Scientist: The target is the exodeoxyribonuclease 7 small subunit from Phoenicibacter congonensis: MAEEKETKTFNELYASLEEVINKLEAGNLELEQSLNEYSKGVKIVAELQSKLDASEVMIKELAGEIDKDTDSGSSTISHS

The starting binder is an antibody Fv: VH: EVQLLESGGGLVQPGGSLRLSCAASGFTVSKHLMAWVRQAPGKGLEWVSLLTGKGGNAYYADSVKGRFTISRDNSKNTLFLQMNRLRVEDTAVYFCVRLSFILSVGGDLWGRGTLVTVSS VL: DIQMTQSPSTLSASVGDRVTMTCRASQTVEKYLAWYQQKPGKAPKLLIYQASTLLSGIPSRFSGSGSGTEFTLTISSLQPDDVATYYCQQLYEGSTFGLGTKVEIK

Here is the predicted structure of the unmutated complex.
Amino acid sequence: MAEEKETKTFNELYASLEEVINKLEAGNLELEQSLNEYSKGVKIVAELQSKLDASEVMIKELAGEIDKDTDSGSSTISHS
Amino acid sequence: EVQLLESGGGLVQPGGSLRLSCAASGFTVSKHLMAWVRQAPGKGLEWVSLLTGKGGNAYYADSVKGRFTISRDNSKNTLFLQMNRLRVEDTAVYFCVRLSFILSVGGDLWGRGTLVTVSS
Amino acid sequence: DIQMTQSPSTLSASVGDRVTMTCRASQTVEKYLAWYQQKPGKAPKLLIYQASTLLSGIPSRFSGSGSGTEFTLTISSLQPDDVATYYCQQLYEGSTFGLGTKVEIK
């Protein structure tokens, strides 16, 4: 039995978030279970935000340039 | 301005009923997961009920199931908690809460609360 | 259920003191921990989320640290406006709150 941590794609995470929302909207949970689904959604959103940051870095690397005259505008999601 | 304002608390005898209201402004209640959370005097915070945004489906803590009903009126942008067969242990400040996925918290907007006292 | 234990239950300090309080989870909550401030007669107010991220508009004297099962909220220089009860909340598996740490000025 092999359990390896796989990195989900943005689309897979988005689909997982939709599934969480659908389970919450179905109305067939106990309160504790509904809070479990909510917390699952929270973790998925955190992962989606992390992928957006990672995508920005990958795009800059693929472009083959680091703009040395510009401070990295790291901004953003985690600080706003 | 974005806010929640509860009303309808008061003093009631055991076995009585109260209806709490939570008026929302600055956002549409039916687009969010909404909750009631209560805090007994000198105690911590306890989840009471959730209401889903789109489907309007309700969830209840075991301690209130069958006695409390969460609902909303979309035309008034208002959330309600109908509380029947009240018990002394239901005495608490009741907060209306909007939940958010983004801040990793179970409540990004809270009302001021309304006090419910159940006493003979 | 993940239980959240806060200590001390009451903390008494002087204006200007550095104060720390702790929140311990019965199992890992990774970084999914928030800190709230509740002043008497008011609703809880979010201070910190994801263990250490200070919400915009909250004074920089507040800071959070920790991950897994042990978390700390620190006020670097206690002010009279900081008299409140402080709650931690996990959102890793469901959501549960600690019982709070009451901070007083002596």

How does it sit?

Colleague: Numbering each chain sequentially, the heavy CDR-H2 loop gathers around target E25 at a helix end, with heavy Y59 lying along the adjoining target loop. On the next helix, heavy W47 and L50 cover target L35, while heavy L33 and CDR-H3 surround target Y38. The light chain meets target N36, Y38, S39 and K43. All structures and outcomes here are computed rather than measured, so real binding may differ.

Scientist: With that as the template, what does heavy L50N + light Y32K do?

Colleague: It is predicted to impair binding severely, and no reliable pose emerges. Heavy L50 ordinarily rests against target L31 and L35, a greasy patch ill suited to asparagine. Light Y32 lies against target K43, which a lysine might repel. Either swap could be responsible.

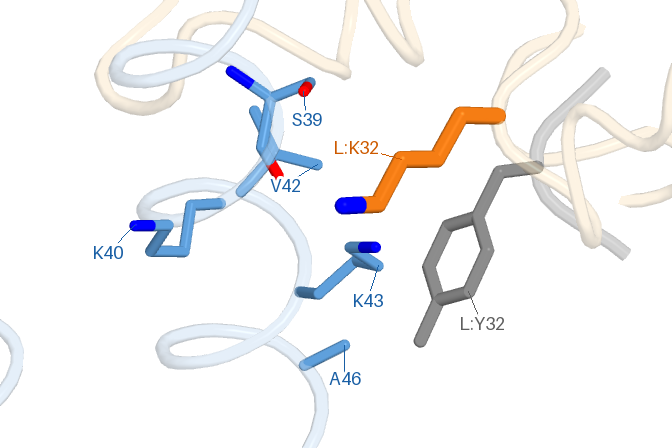
Light Y32K overlaid on the template's pose near target K43, with the old side chain gray, the new one orange and target residues blue. In every panel, a dashed line is a polar contact in that particular model; only those that persist from model to model count as bonds in the text.

Scientist: What about heavy V105A + light Y92D?

Colleague: Predicted affinity increases, and this design becomes the template. Light D92 keeps the backbone hydrogen bond to target K43 and replaces tyrosine's packing with a salt bridge. Heavy A105 preserves valine's backbone bond to target Y38. The charge pairing is a plausible cause, though the swaps are not separated.

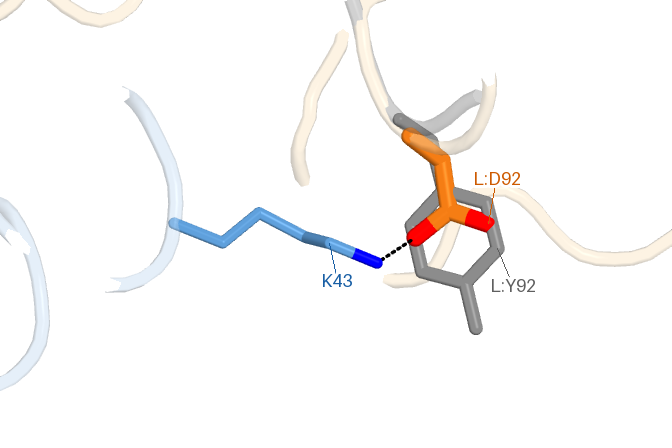
Light Y92D beside target K43.

Scientist: And heavy G55H + light G94L?

Colleague: That is expected to be a weaker binder, so the template stays. Heavy H55 keeps the backbone bond to target E25 and adds packing. Light L94 touches target E32 but gives up glycine's backbone bonds to target N36 and S39. That loss may outweigh the gains, which include a bond from light L91 to target S39.

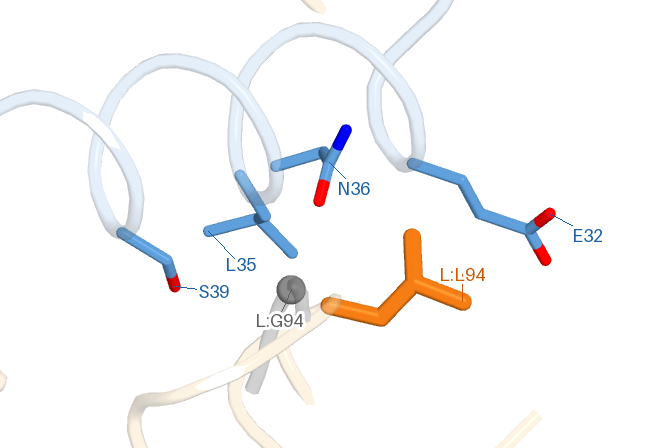
Light G94L among target E32, L35, N36 and S39.

Scientist: How does heavy N57F + S100L fare?

Colleague: Predicted affinity decreases sharply. In the template, heavy N57 bonds to the backbone of target E25 and lies against target G27, while heavy S100 makes a backbone bond to target Y38. Larger side chains might crowd these sites, but there is no dependable pose to confirm it.

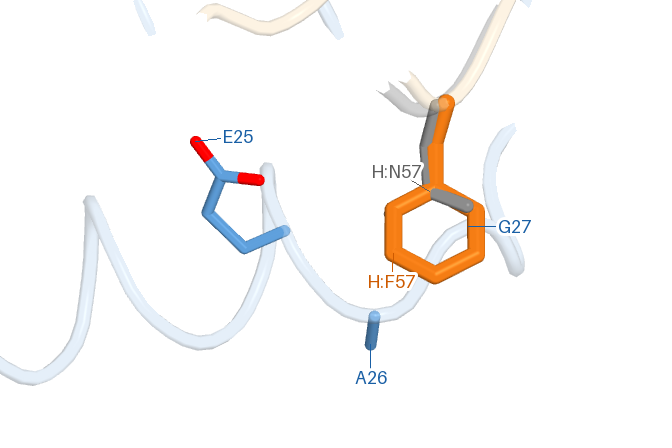
Heavy N57F near target E25, A26 and G27.

Scientist: What happens with heavy T52N + light Y32F?

Colleague: The pair is predicted to impair binding. Heavy T52 touches target L24 and E25 and hydrogen bonds to the latter. Asparagine still touches that glutamate but bonds to the backbone of target L24 instead. Light F32 stays against target K43 and also reaches target A46. The redirected bond may be the cost, although tyrosine's missing hydroxyl could matter too.

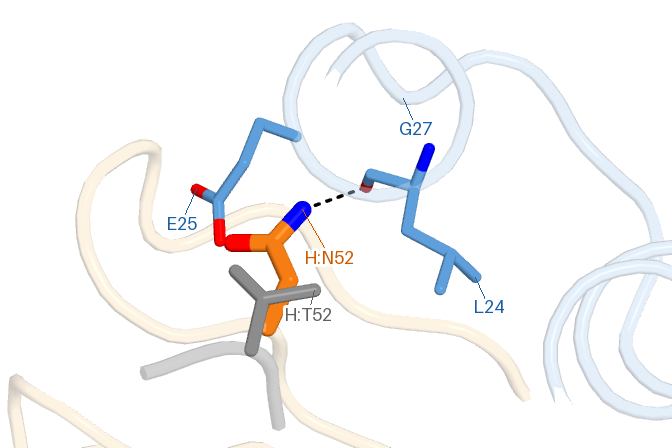
Heavy T52N with target L24, E25 and G27.

Scientist: And heavy Y59K + light E93I?

Colleague: This is expected to be a much weaker binder, and its pose shifts. Heavy Y59 bonds to the backbone of target L24 and G27 and nestles against target G27, L29, L31 and S34. Lysine offers only packing against target L31 and L35. Light E93 merely grazes target N36 and S39, whereas isoleucine meets target Y38. Losing the tyrosine plausibly removes an anchor.

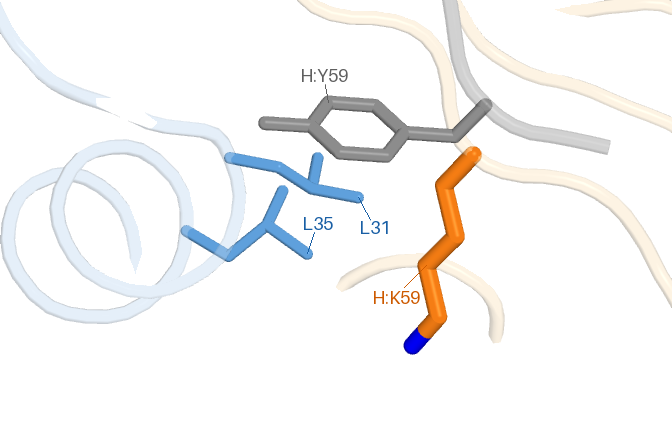
Heavy Y59K near target L31 and L35, with the old binder overlaid on the new pose.

Scientist: What does heavy L99Y + S104M give?

Colleague: A large decrease in predicted affinity, with no trustworthy placement. Heavy L99 normally sits against target Y38, and heavy S104 just brushes target V42 and A46. Both swaps add bulk, which CDR-H3 may lack room for against this helix.

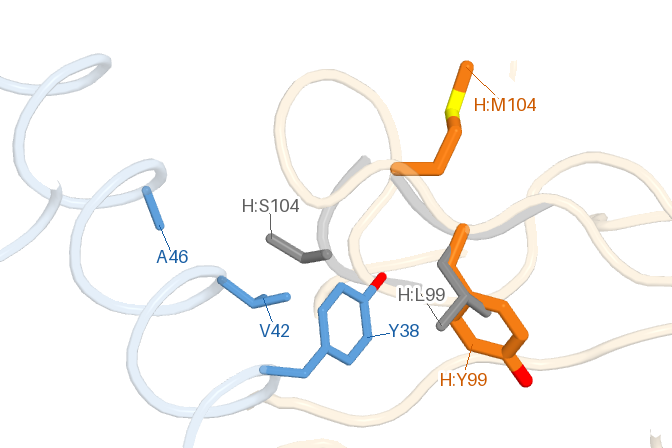
Heavy L99Y + S104M overlaid on the template's pose near target Y38, V42 and A46.

Scientist: How about heavy L50P + light G94M?

Colleague: That is predicted to impair binding greatly, leaving the pose uncertain. Proline could distort the strand and forfeit leucine's contact with target L31 and L35. Methionine adds a long side chain where light G94 brings its backbone up to target N36 and S39, and might not fit.

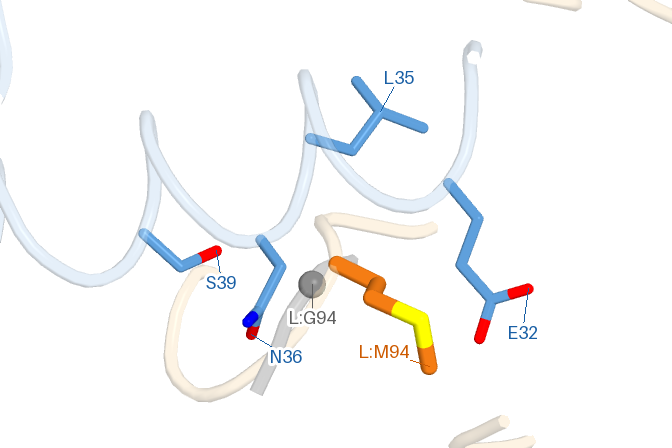
Light G94M beside target E32, L35, N36 and S39.

Scientist: Suppose the design is heavy T52N + F101L?

Colleague: Predicted affinity decreases steeply. Heavy N52 again bonds to the backbone of target L24, now losing target E25 altogether. Heavy L101 retains phenylalanine's contacts with target Y38, G41 and V42 and adds a backbone bond to target Y38, but falls short of target V45. The drop exceeds that of the earlier heavy T52N design, suggesting the ring's reach matters, though that design also alters the light chain.

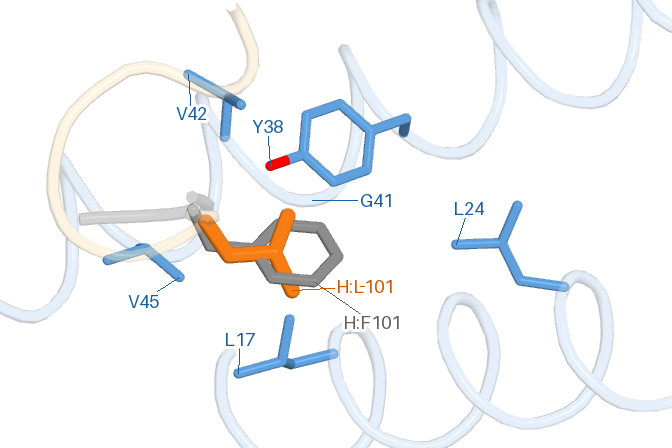
Heavy F101L with target Y38, G41, V42 and V45.

Scientist: What about heavy N57I + A105G?

Colleague: Predicted affinity is about unchanged, and the template stays. Heavy I57 leans on target E25, giving up asparagine's bond there and its contact with target G27. Heavy G105 keeps the backbone bond to target Y38, though light L91 loses touch with that residue. So the asparagine's bond appears dispensable, at least in this pairing.

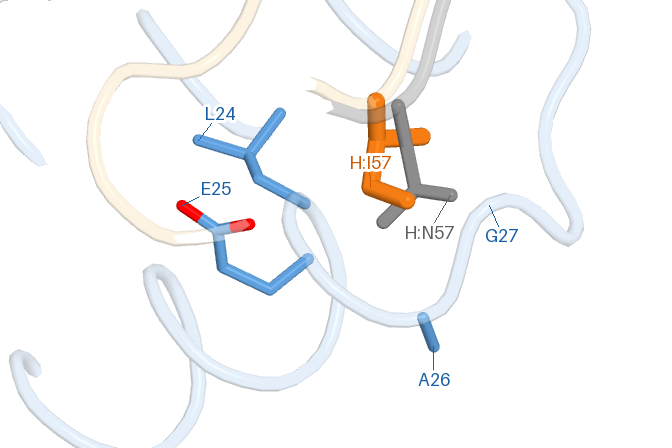
Heavy N57I near target L24, E25, A26 and G27.

Scientist: And heavy L99D + S100N?

Colleague: It is expected to be a far weaker binder, and cannot be placed with confidence. In the template, these positions hold target Y38 through packing and a backbone bond, respectively. Burying a charged aspartate beside that ring would probably be costly, and the asparagine may contribute.

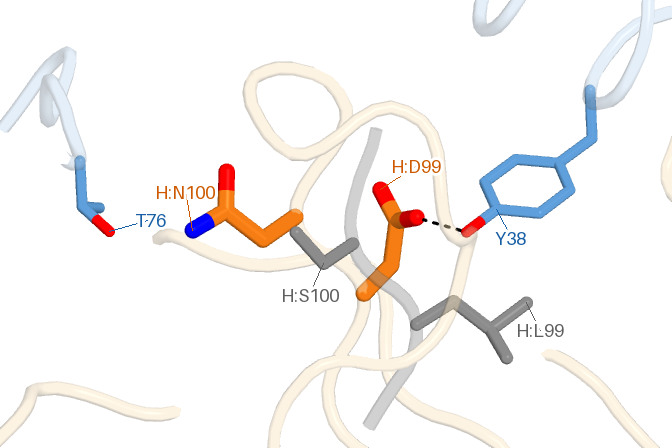
Heavy L99D + S100N with target Y38 and T76.

Scientist: What comes of heavy F101V + G106L?

Colleague: These swaps are predicted to impair binding severely, with no clear pose. Valine probably cannot span the surface that heavy F101 covers, from target Y38 to V45. Heavy G106 scarcely meets target Y38, but leucine there could crowd it or reshape the loop.

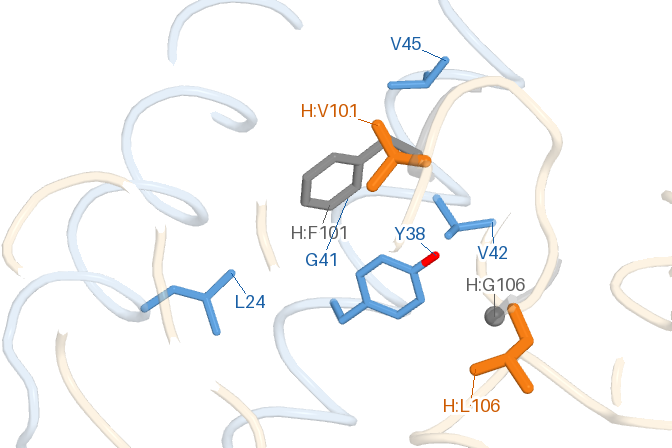
Heavy F101V + G106L near target Y38, G41, V42 and V45.

Scientist: How does heavy G53F + light G94N compare?

Colleague: Predicted affinity holds roughly level, so neither swap is kept. Heavy G53 hardly reaches target E25, whereas phenylalanine makes a backbone bond to it and touches target I21. Light N94 trades the backbone bonds to target N36 and S39 for packing against target E32, L35 and N36, while light L91 picks up a bond to target S39. Gains and losses may cancel.

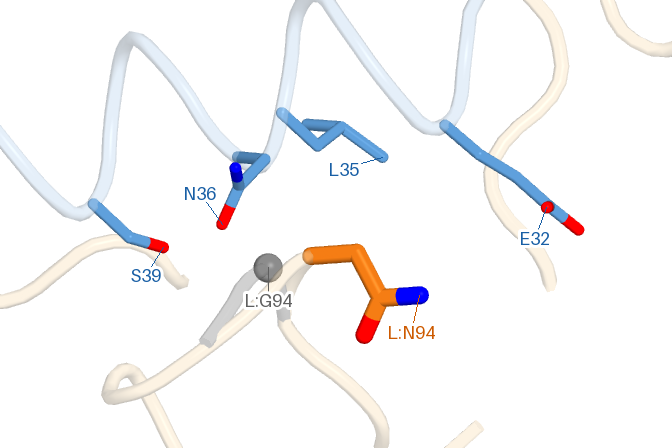
Light G94N among target E32, L35, N36 and S39.

Scientist: And heavy T52Y + light Y32G?

Colleague: That is expected to be a much weaker binder, with an unresolved pose. Tyrosine may be too large for threonine's place beside target L24 and E25, and glycine removes the ring that rests on target K43.

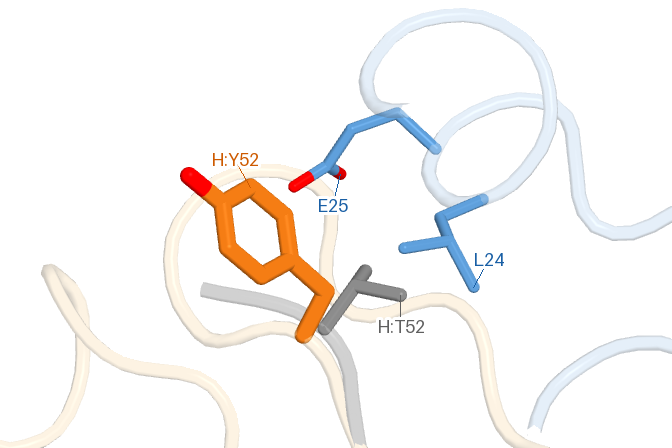
Heavy T52Y overlaid on the template's pose beside target L24 and E25.

Scientist: What does heavy G53P + G55R do?

Colleague: It is predicted to improve binding, and becomes the template. Heavy P53 turns a glancing contact with target E25 into packing. Heavy R55 keeps its backbone bond to that glutamate and now presses against it, as does heavy K54. Heavy N57 gains a bond to the backbone of target A26, while heavy T52 loses target L24. A snugger, perhaps stiffer loop may explain the gain, as no salt bridge from the arginine is modelled.

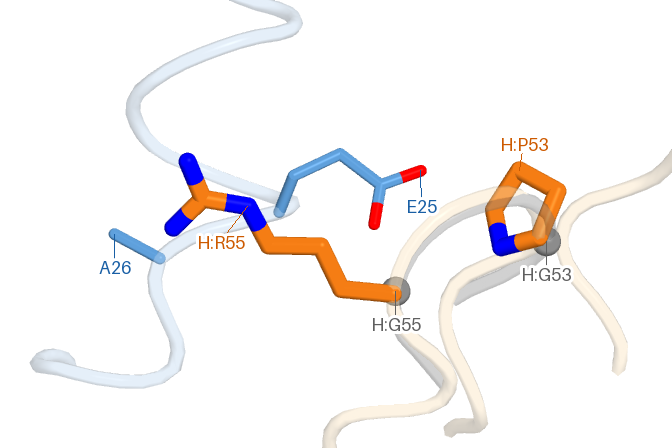
Heavy G53P + G55R beside target E25 and A26.

Scientist: Which design is best overall?

Colleague: The one carrying heavy G53P + G55R + V105A and light Y92D. It is expected to be a much stronger binder than the start, with moderate confidence in the modelled interface.

Its sequence is: VH: EVQLLESGGGLVQPGGSLRLSCAASGFTVSKHLMAWVRQAPGKGLEWVSLLTPKRGNAYYADSVKGRFTISRDNSKNTLFLQMNRLRVEDTAVYFCVRLSFILSAGGDLWGRGTLVTVSS VL: DIQMTQSPSTLSASVGDRVTMTCRASQTVEKYLAWYQQKPGKAPKLLIYQASTLLSGIPSRFSGSGSGTEFTLTISSLQPDDVATYYCQQLDEGSTFGLGTKVEIK

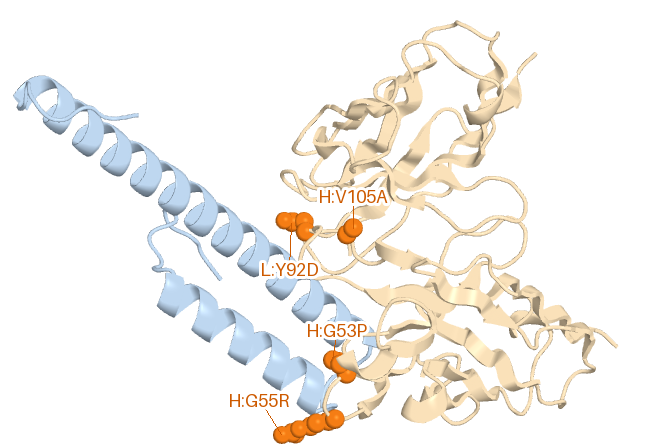
The whole final complex, with the target pale blue, the binder pale orange and side chains that differ from the start as orange spheres.

Scientist: So what does this target want from a binder?

Colleague: Since the swaps come in pairs, individual preferences are inferences. Around target E25, the predictions favor a close-fitting loop, with a small hydrogen-bonding threonine at heavy 52, proline at heavy 53 and arginine at heavy 55. Heavy Y59 supplies a ring and hydroxyl for the neighboring target loop. The nonpolar stretch from target L31 through Y38 to V45 suits leucines at heavy 50 and 99 and phenylalanine at heavy 101. Heavy 105 bonds through its backbone and can be small. Target K43 suits an acidic residue at light 92 alongside light Y32, and glycine at light 94 preserves backbone bonding.

The predictions favor avoiding polar or charged replacements for those leucines, shorter side chains at heavy 101, loss of heavy Y59, bulky rings at heavy 52, 57 or 99, and positive charge beside target K43.